Interviewer: The target is a Salmonella lipoprotein: MKLRYAITLLLCLFLSACTLPDRFSDVAFQQLTLLQARSTRFLQDAARIPWQKETLLKDDRDIRQIFFQAERVARQRGDKHRLDNLALLKDHYLRLYARVMQHKQPLTYIQAERYQQQNNQVWKLAMQGECLRWGARCAQRDQNGVY

The starting binder is a 126-residue nanobody: QVQLVESGGGLVQPGGSLRLSCAASGFTSDFNNLAAMGWFRQAPGQGLEAVAAIYFVVDKTYYADSVKGRFTISRDNSKNTLYLQMNSLRAEDTAVYYCAASRFLSKFRPSSITYWGQGTLVTVSS

A model of the two together, with the target as the first chain:
């Protein structure tokens, strides 16, 4: 192999070694899982009698902090796809939050069920999207197991 | 298996209007099983450009800056049909327009598309 090809090959290998490996990103998946869990809790708290304004404000602060950390990590890694996806998810959450807080009274049982079903579908589709970006090691999860 | 069938393309004068339709079939249920649908276009010698999209599960729309204010994306859930109303057409809007759908919540770009239509030609010419 000529020296120029060897140097070019080493530079390509070095640049590949400086990029993200082909490993599943546990941090990204864990952050989405945490956001799903906390938004589920937010909706549970929104249905509790009596109206729990301070609890809801605390849930909101926690959720926003998780978004902030997820966005910061994505920026540090240069992950534009994840930043765009987080923006879609954050918009979903903010609209949900506004509907709950403007209501100023507990969700009815039917409202809570419908909001939870929509919210769960949003997060399922988001986690499936992250799984596909990282390949087969992110098996699709369903009710009975790992994805 | 999902099939997307476009219609409504053709020849139109500058300043004119067209409405593209995209009928979706082969789903076991309605649009709720798709995360997003929208339109790409490809002008001669150019790459694919995302024109407009609807993110169903989050009920949000996207428009490219080049078409904002002139194009309107909409859907009819009862007919499983997506529409693109194109007004104030310009010569640079000449392209093959592709309907596209994604099963995942991700920014609407070619690499995120699960299903593609066959394309319909729009020509804007005097």
């Amino acid at each position: 192999m000529k020296l120029r090809y060897a140097i070019t090959l080493l530079l390509c290998l070095f640049l590949s070694a400086c990029t993200l490996p082909d490993r599943f990103s546990d941090v990204a998946f864990q952050q989405l899982t945490l956001l799903q869990a906390r938004s589920t809790r937010f909706l549970q708290d929104a249905a509790r009698i009596p109206w729990q304004k301070e609890t809801l404000l605390k849930d909101d602060r926690d959720i926003r902090q998780i978004f902030f950390q997820a966005e910061r990590v994505a920026r540090q890694r240069g992950d534009k796809h994840r930043l765009d996806n987080l923006a879609l998810l954050k918009d979903h959450y903010l609209r949900l939050y506004a509907r709950v807080m403007q209501h100023k009274q507990p969700l009815t049982y039917i409202q809570a069920e419908r909001y939870q079903q929509q919210n769960n579908q949003v997060w399922k589709l988001a986690m499936q999207g992250e799984c596909l970006r990282w390949g087969a090691r992110c098996a699709q999860r369903d009710q009975n197991g790992v994805y | 298996q999902v099939q997307l069938v476009e219609s409504g393309g053709g020849l139109v004068q500058p300043g004119g209007s067209l409405r593209l339709s995209c009928a979706a079939s082969g789903f076991t249920s309605d649009f709720n099983n798709l995360a997003a649908m929208g339109w790409f276009r490809q002008a001669p010698g150019q790459g694919l450009e995302a024109v407009a999209a609807i993110y169903f599960v989050v009920d949000k729309t996207y428009y490219a800056d080049s078409v904002k204010g002139r194009f309107t994306i909409s859907r009819d859930n009862s007919k499983n049909t997506l529409y693109l109303q194109m007004n104030s057409l310009r010569a640079e809007d000449t392209a093959v327009y592709y309907c596209a759908a994604s099963r995942f919540l991700s920014k609407f770009r070619p690499s995120s598309i699960t299903y593609w239509g066959q394309g319909t030609l729009v020509t804007v010419s005097s």

Where do they meet?

Designer: On a helical surface of the target. All structures and binding outcomes here are computed, with no experiment behind them. Numbering runs sequentially along each chain, not by an antibody scheme.

The binder's Tyr55, Val57 and Val58 in CDR2, with Leu105 in CDR3, cover a largely hydrophobic patch: target Leu88, Leu89, His92, Val122 and Leu125. Binder Phe104 rests on target Gly129 and Leu132, while binder Lys107 and Arg109 form salt bridges with target Asp84.

Interviewer: If we make K60E in the binder, do we lose predicted affinity?

Designer: No, it is kept. Lys60 in CDR2 only grazes target Leu88, Asp91 and Arg95. Glutamate forms a salt bridge with Arg95 but sits near the negative Asp91, so attraction and repulsion may cancel. The starting design stays.

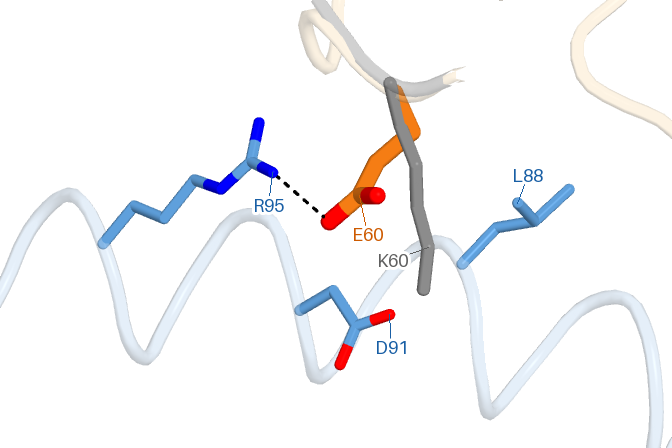
K60E beside target Leu88, Asp91 and Arg95, with the old side chain gray, the new one orange and target residues blue. Throughout, dashed lines are the polar contacts of just the one model drawn; a bond that most other predictions lack is treated as absent in the text.

Interviewer: Classify the modelled effect of D59S+S106G on affinity: enhancing, neutral or detrimental?

Designer: Detrimental. Beforehand, binder Asp59 has a backbone hydrogen bond with target Arg95, and Ser106 in CDR3 brushes target Asn85 and Leu88. The variant cannot be placed reliably, so there are no new contacts to explain the loss.

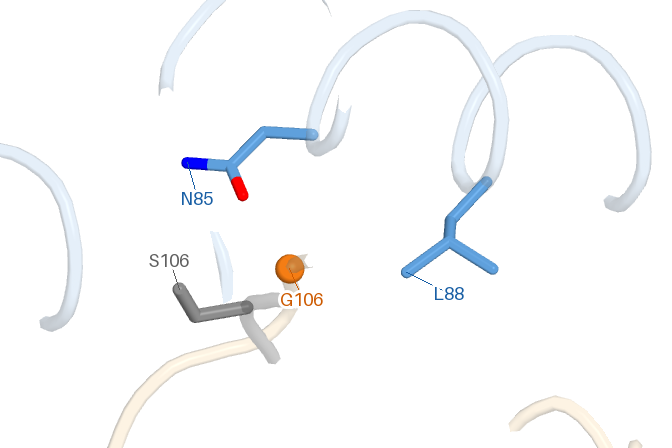
S106G with target Asn85 and Leu88.

Interviewer: Is the target expected to be bound less tightly after D59E+S111M?

Designer: No, about equally tightly. Binder Glu59 keeps the negative charge and the backbone hydrogen bond with target Arg95. Position 111 in CDR3 merely trades a faint contact with target His81 for one with Leu132. Neither swap is kept.

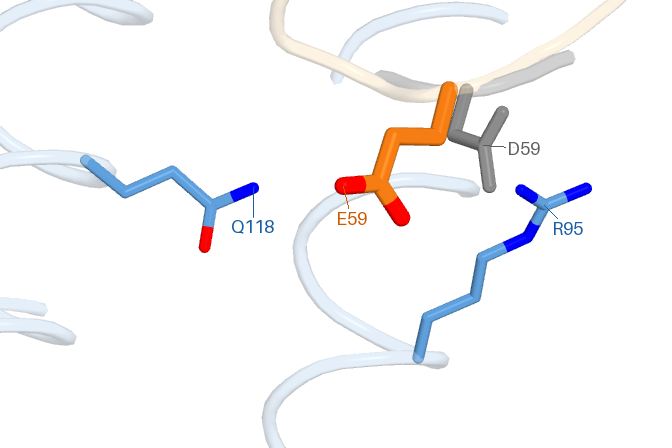
D59E with target Arg95 and Gln118.

Interviewer: Would N32G+F104G be a step backward?

Designer: No, a large predicted step forward, giving the best design so far. Position 32 in CDR1 loses a faint contact with target Gln121, and position 104 loses the ring that lay on target Gly129 and Leu132.

Binder Ala35 now meets target Leu125, and binder Arg103 gains a backbone hydrogen bond with target Gln128. Binder Leu105 loses its packing against target Leu89 but bonds backbone to backbone with Leu125. Small, flexible glycine may let CDR3 settle closer, though this pair alone cannot assign the credit.

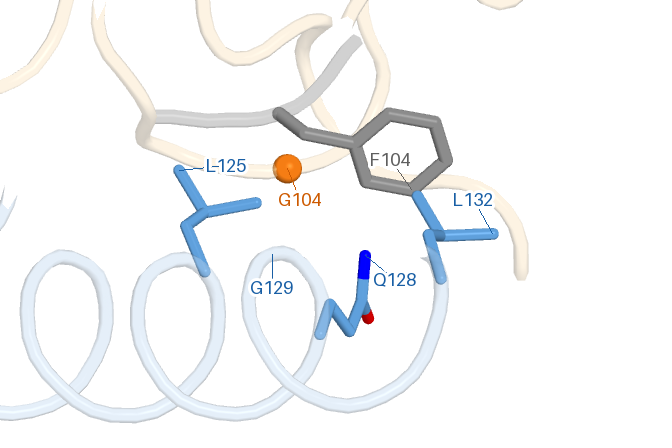
F104G with target Leu125, Gln128, Gly129 and Leu132.

Interviewer: How do the predictions categorise S106K: affinity-enhancing, reducing or neutral?

Designer: Enhancing, and it is carried forward. Serine only skims target Asn85 and Leu88, whereas lysine lies against Asn85 and Gly129, probably thanks to its longer reach. Binder Leu105 gains packing with target Leu88, and the backbone hydrogen bond with target Gln128 passes from binder Arg103 to Gly104.

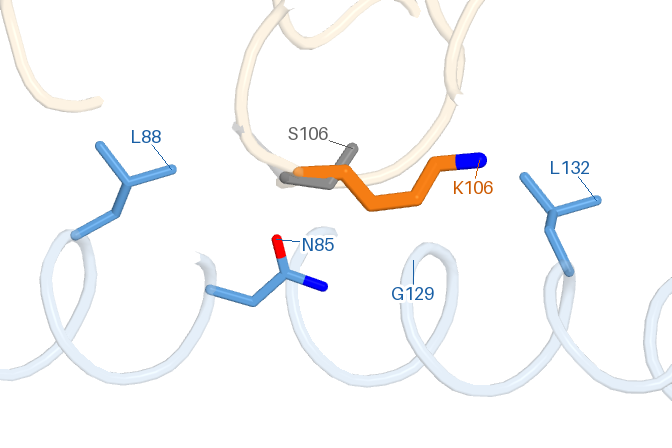
S106K with target Asn85, Leu88, Gly129 and Leu132.

Interviewer: Rate G104T+K107V: helps, hurts or neutral?

Designer: It hurts predicted binding badly. Binder Thr104 presses on target Gln128 and Gly129 but lacks glycine's backbone hydrogen bond. Binder Val107 still touches target Asp84 and keeps the backbone bond with Asn85, but cannot form the salt bridge. Crowding, lost charge or both could be responsible.

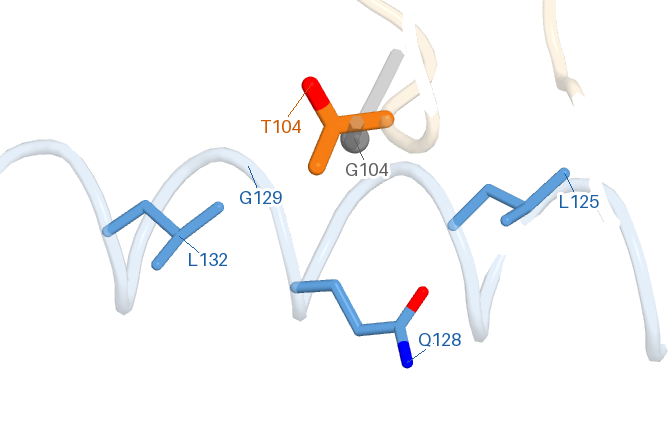
G104T with target Leu125, Gln128, Gly129 and Leu132.

Interviewer: If we make R103Y+G104A, do we lose affinity in the model?

Designer: Yes, it falls sharply. In the best design so far, binder Arg103 lies against target Gln128 and forms a salt bridge with target Asp142, while binder Gly104 hydrogen-bonds to that same glutamine. Tyrosine removes the charge and alanine restricts the backbone, but without a trustworthy structure for the variant, the cause stays open.

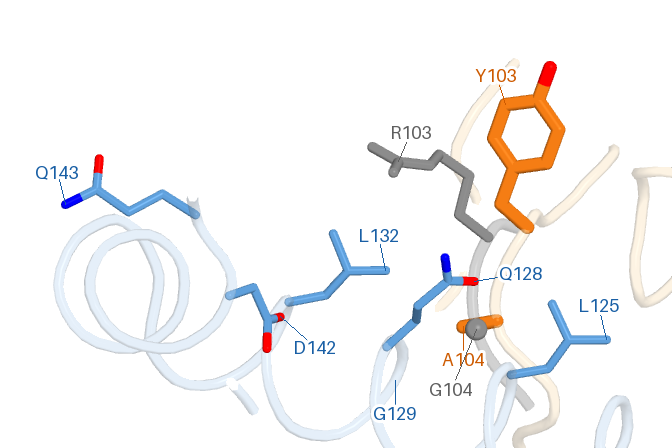
R103Y+G104A with target residues including Gln128, Gly129 and Asp142.

Interviewer: Is the computed effect of L105Q+K106V enhancing, neutral or detrimental?

Designer: Strongly detrimental. Binder Leu105 nestles among target Leu88, Leu89 and Leu125. Glutamine keeps the backbone bond and touches target Leu125 and Ala126, but loses the other two leucines. Binder Val106 still meets target Asn85 and Gly129. A polar amide in a greasy patch is a plausible cause, although the valine may contribute.

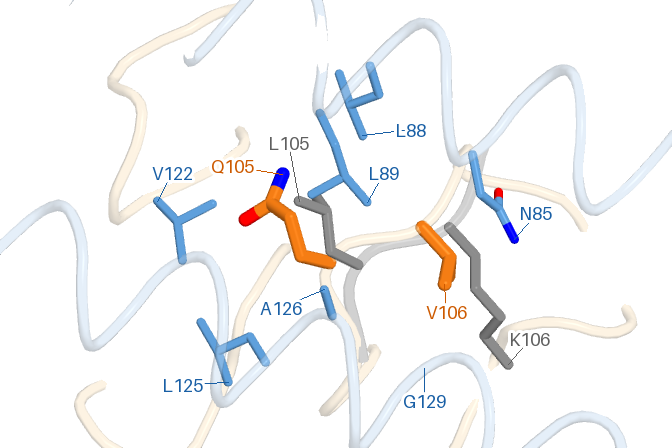
L105Q+K106V with target residues including Asn85, Leu88, Leu89, Leu125 and Gly129.

Interviewer: Will the target be held less tightly after G32N+V58L?

Designer: No, more tightly by prediction, so this becomes the best design so far. Binder Asn32 returns to its light touch on target Gln121. Binder Leu58 keeps valine's contacts with target His92 and Val122 and adds Leu88, though its backbone bond with Arg95 goes and binder Leu105 eases off that leucine. The longer hydrophobic side chain may fill the patch better, but neither swap is isolated.

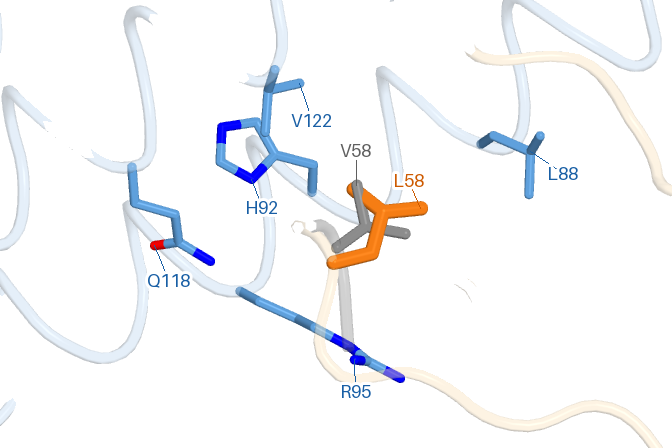
V58L with target Leu88, His92, Arg95, Gln118 and Val122.

Interviewer: Would Y55M+L105V set this binder back?

Designer: Yes, modelled binding worsens greatly. Before the swaps, binder Tyr55 rests on target Leu88, and binder Leu105 both touches and hydrogen-bonds to target Leu125. The replacements are hydrophobic, so shape may matter as well as greasiness, but no dependable pose emerges to show how.

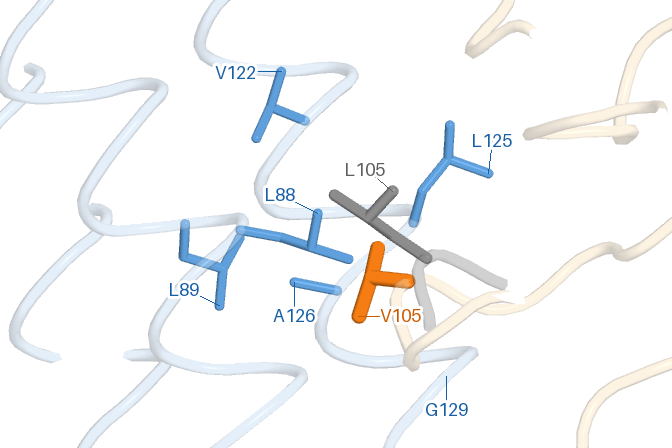
L105V laid onto the earlier design's pose, near target Leu88, Leu89, Val122 and Leu125.

Interviewer: Categorise G104L: does it enhance predicted affinity, reduce it or leave it alone?

Designer: It reduces it greatly. Glycine sits lightly against target Leu125, Gln128, Gly129 and Leu132. Leucine makes firmer contact with the last two, but binder Leu105 loses its backbone bond with target Leu125, and binder Leu58 loses its packing with target Leu88. This single swap echoes the phenylalanine arrangement, suggesting that bulk here keeps the loop from seating well.

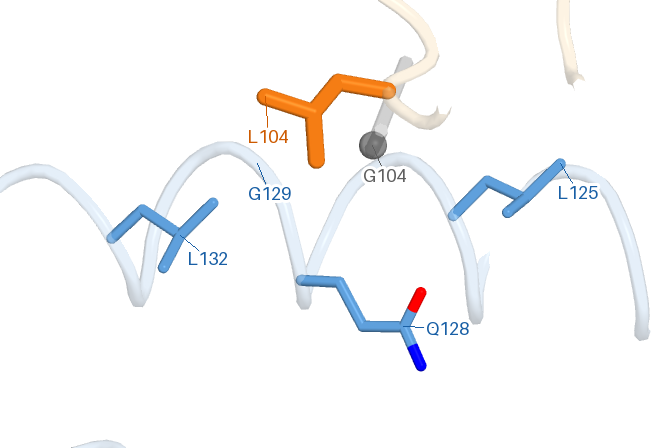
G104L with target Leu125, Gln128, Gly129 and Leu132.

Interviewer: Does K60Q+K106H help, hurt or make no difference?

Designer: It is predicted to hurt. In the best design so far, binder Lys60 has a salt bridge with target Asp91. Glutamine substitutes a hydrogen bond and leans on target Arg95. Binder His106 keeps contact with target Asn85 and Gly129, adding a hydrogen bond to the latter's backbone. These bonds may not repay the loss of two positive charges.

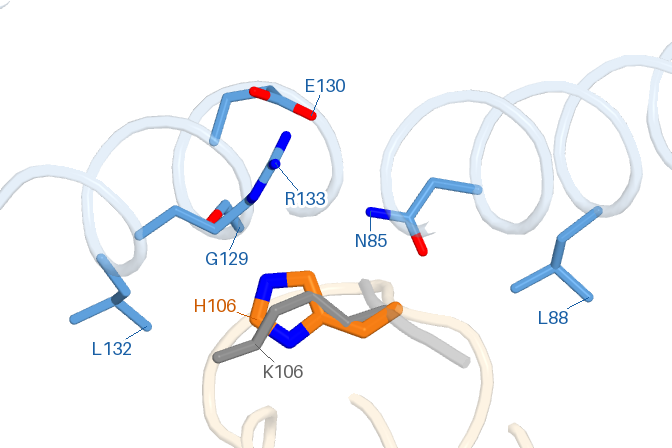
K106H with target residues including Asn85, Gly129, Glu130 and Arg133.

Interviewer: If we make N33S, does computed affinity drop?

Designer: No, it holds. Asn33 in CDR1 only grazes target Lys124, Leu125 and Gln128, and serine makes no lasting contact, so there seems little to lose. The swap is not carried forward.

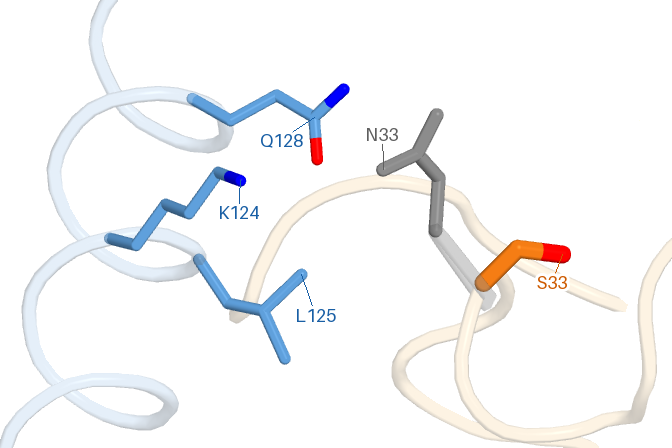
N33S with target Lys124, Leu125 and Gln128.

Interviewer: Classify K60Y+K107R: enhancing, neutral or detrimental?

Designer: Strongly detrimental in the prediction. Binder Tyr60 gives up the salt bridge with target Asp91 and scarcely reaches Arg95. Binder Arg107 keeps contact with target Asp84 and the backbone bond with Asn85, yet loses the salt bridge despite its positive charge. Geometry probably matters too, though the two losses cannot be weighed separately.

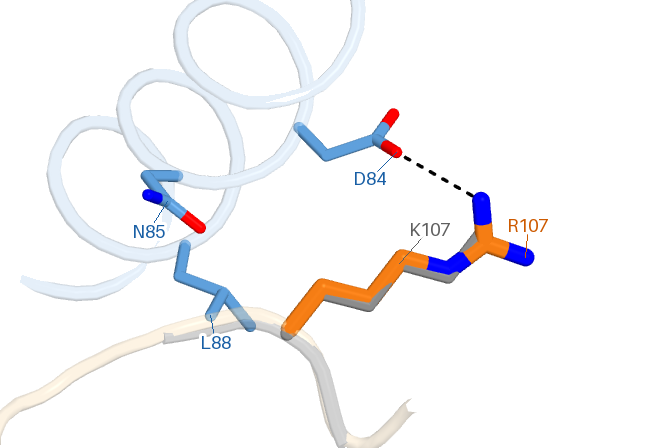
K107R with target Asp84, Asn85 and Leu88.

Interviewer: Should we expect the target to be bound less tightly after Y55D+K106L?

Designer: Yes, far less tightly in the model. The swaps remove the tyrosine covering target Leu88 and the lysine lying along target Asn85 and Gly129. Aspartate beside a leucine is probably unfavorable, but the variant's position is too uncertain for contacts to confirm it.

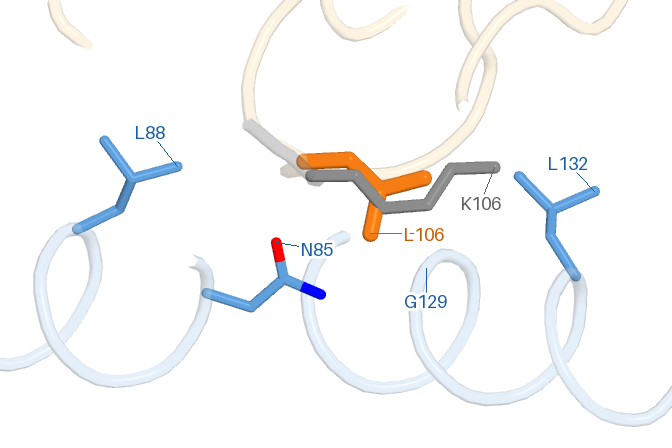
K106L with target Asn85, Leu88, Gly129 and Leu132.

Interviewer: Would K60N+K106H be a step backward?

Designer: Yes, predicted binding worsens. Binder Asn60 only brushes target Asp91 and Arg95, with no salt bridge, and binder Leu58 loses its packing with target Leu88. Binder His106 again keeps lysine's contacts and bonds to the backbone of target Gly129. Since histidine appears only alongside a swap at position 60, its own effect is unknown.

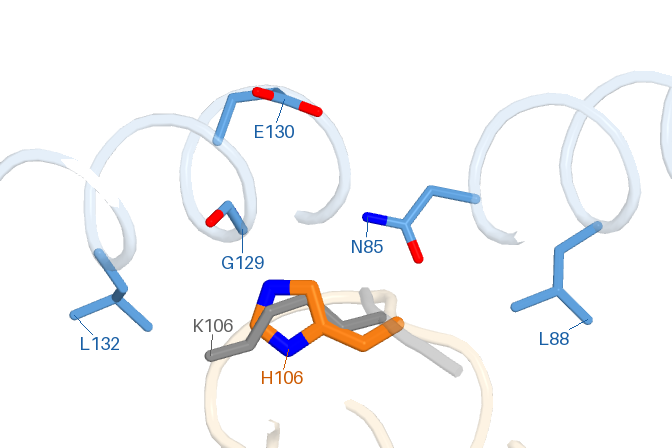
K106H with target Asn85, Leu88, Gly129, Glu130 and Leu132.

Interviewer: Which design comes out best overall?

Designer: The one carrying V58L+F104G+S106K: QVQLVESGGGLVQPGGSLRLSCAASGFTSDFNNLAAMGWFRQAPGQGLEAVAAIYFVLDKTYYADSVKGRFTISRDNSKNTLYLQMNSLRAEDTAVYYCAASRGLKKFRPSSITYWGQGTLVTVSS

It is predicted to bind far better than the start, and its interface is modelled with confidence.

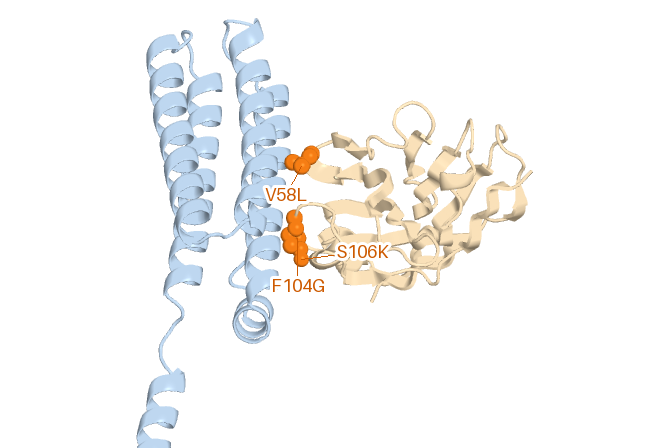
The final complex, with the target pale blue, the binder pale orange and side chains that differ from the start as orange spheres.

Interviewer: So what does this target want from a binder?

Designer: The predictions favor a hydrophobic center with positive charges around it. Binder Tyr55 and Leu58 cover target Leu88, binder Val57 and Leu58 meet target Val122, and binder Ala35, Val57 and Leu105 gather around target Leu125. At the edges, binder Lys60 pairs with target Asp91, and binder Lys107 and Arg109 with target Asp84. In CDR3, they favor glycine at 104, apparently allowing the neighboring backbone to bond with the target, and a long lysine at 106 reaching target Asn85 and Gly129.

They disfavor bulk at binder position 104, even when it adds contact. With less certainty, because the swaps come in pairs, they disfavor losing the ring at 55, a polar or shorter side chain at 105, and replacing the salt-bridging lysines at 60 and 107, although the starting design tolerates glutamate at 60.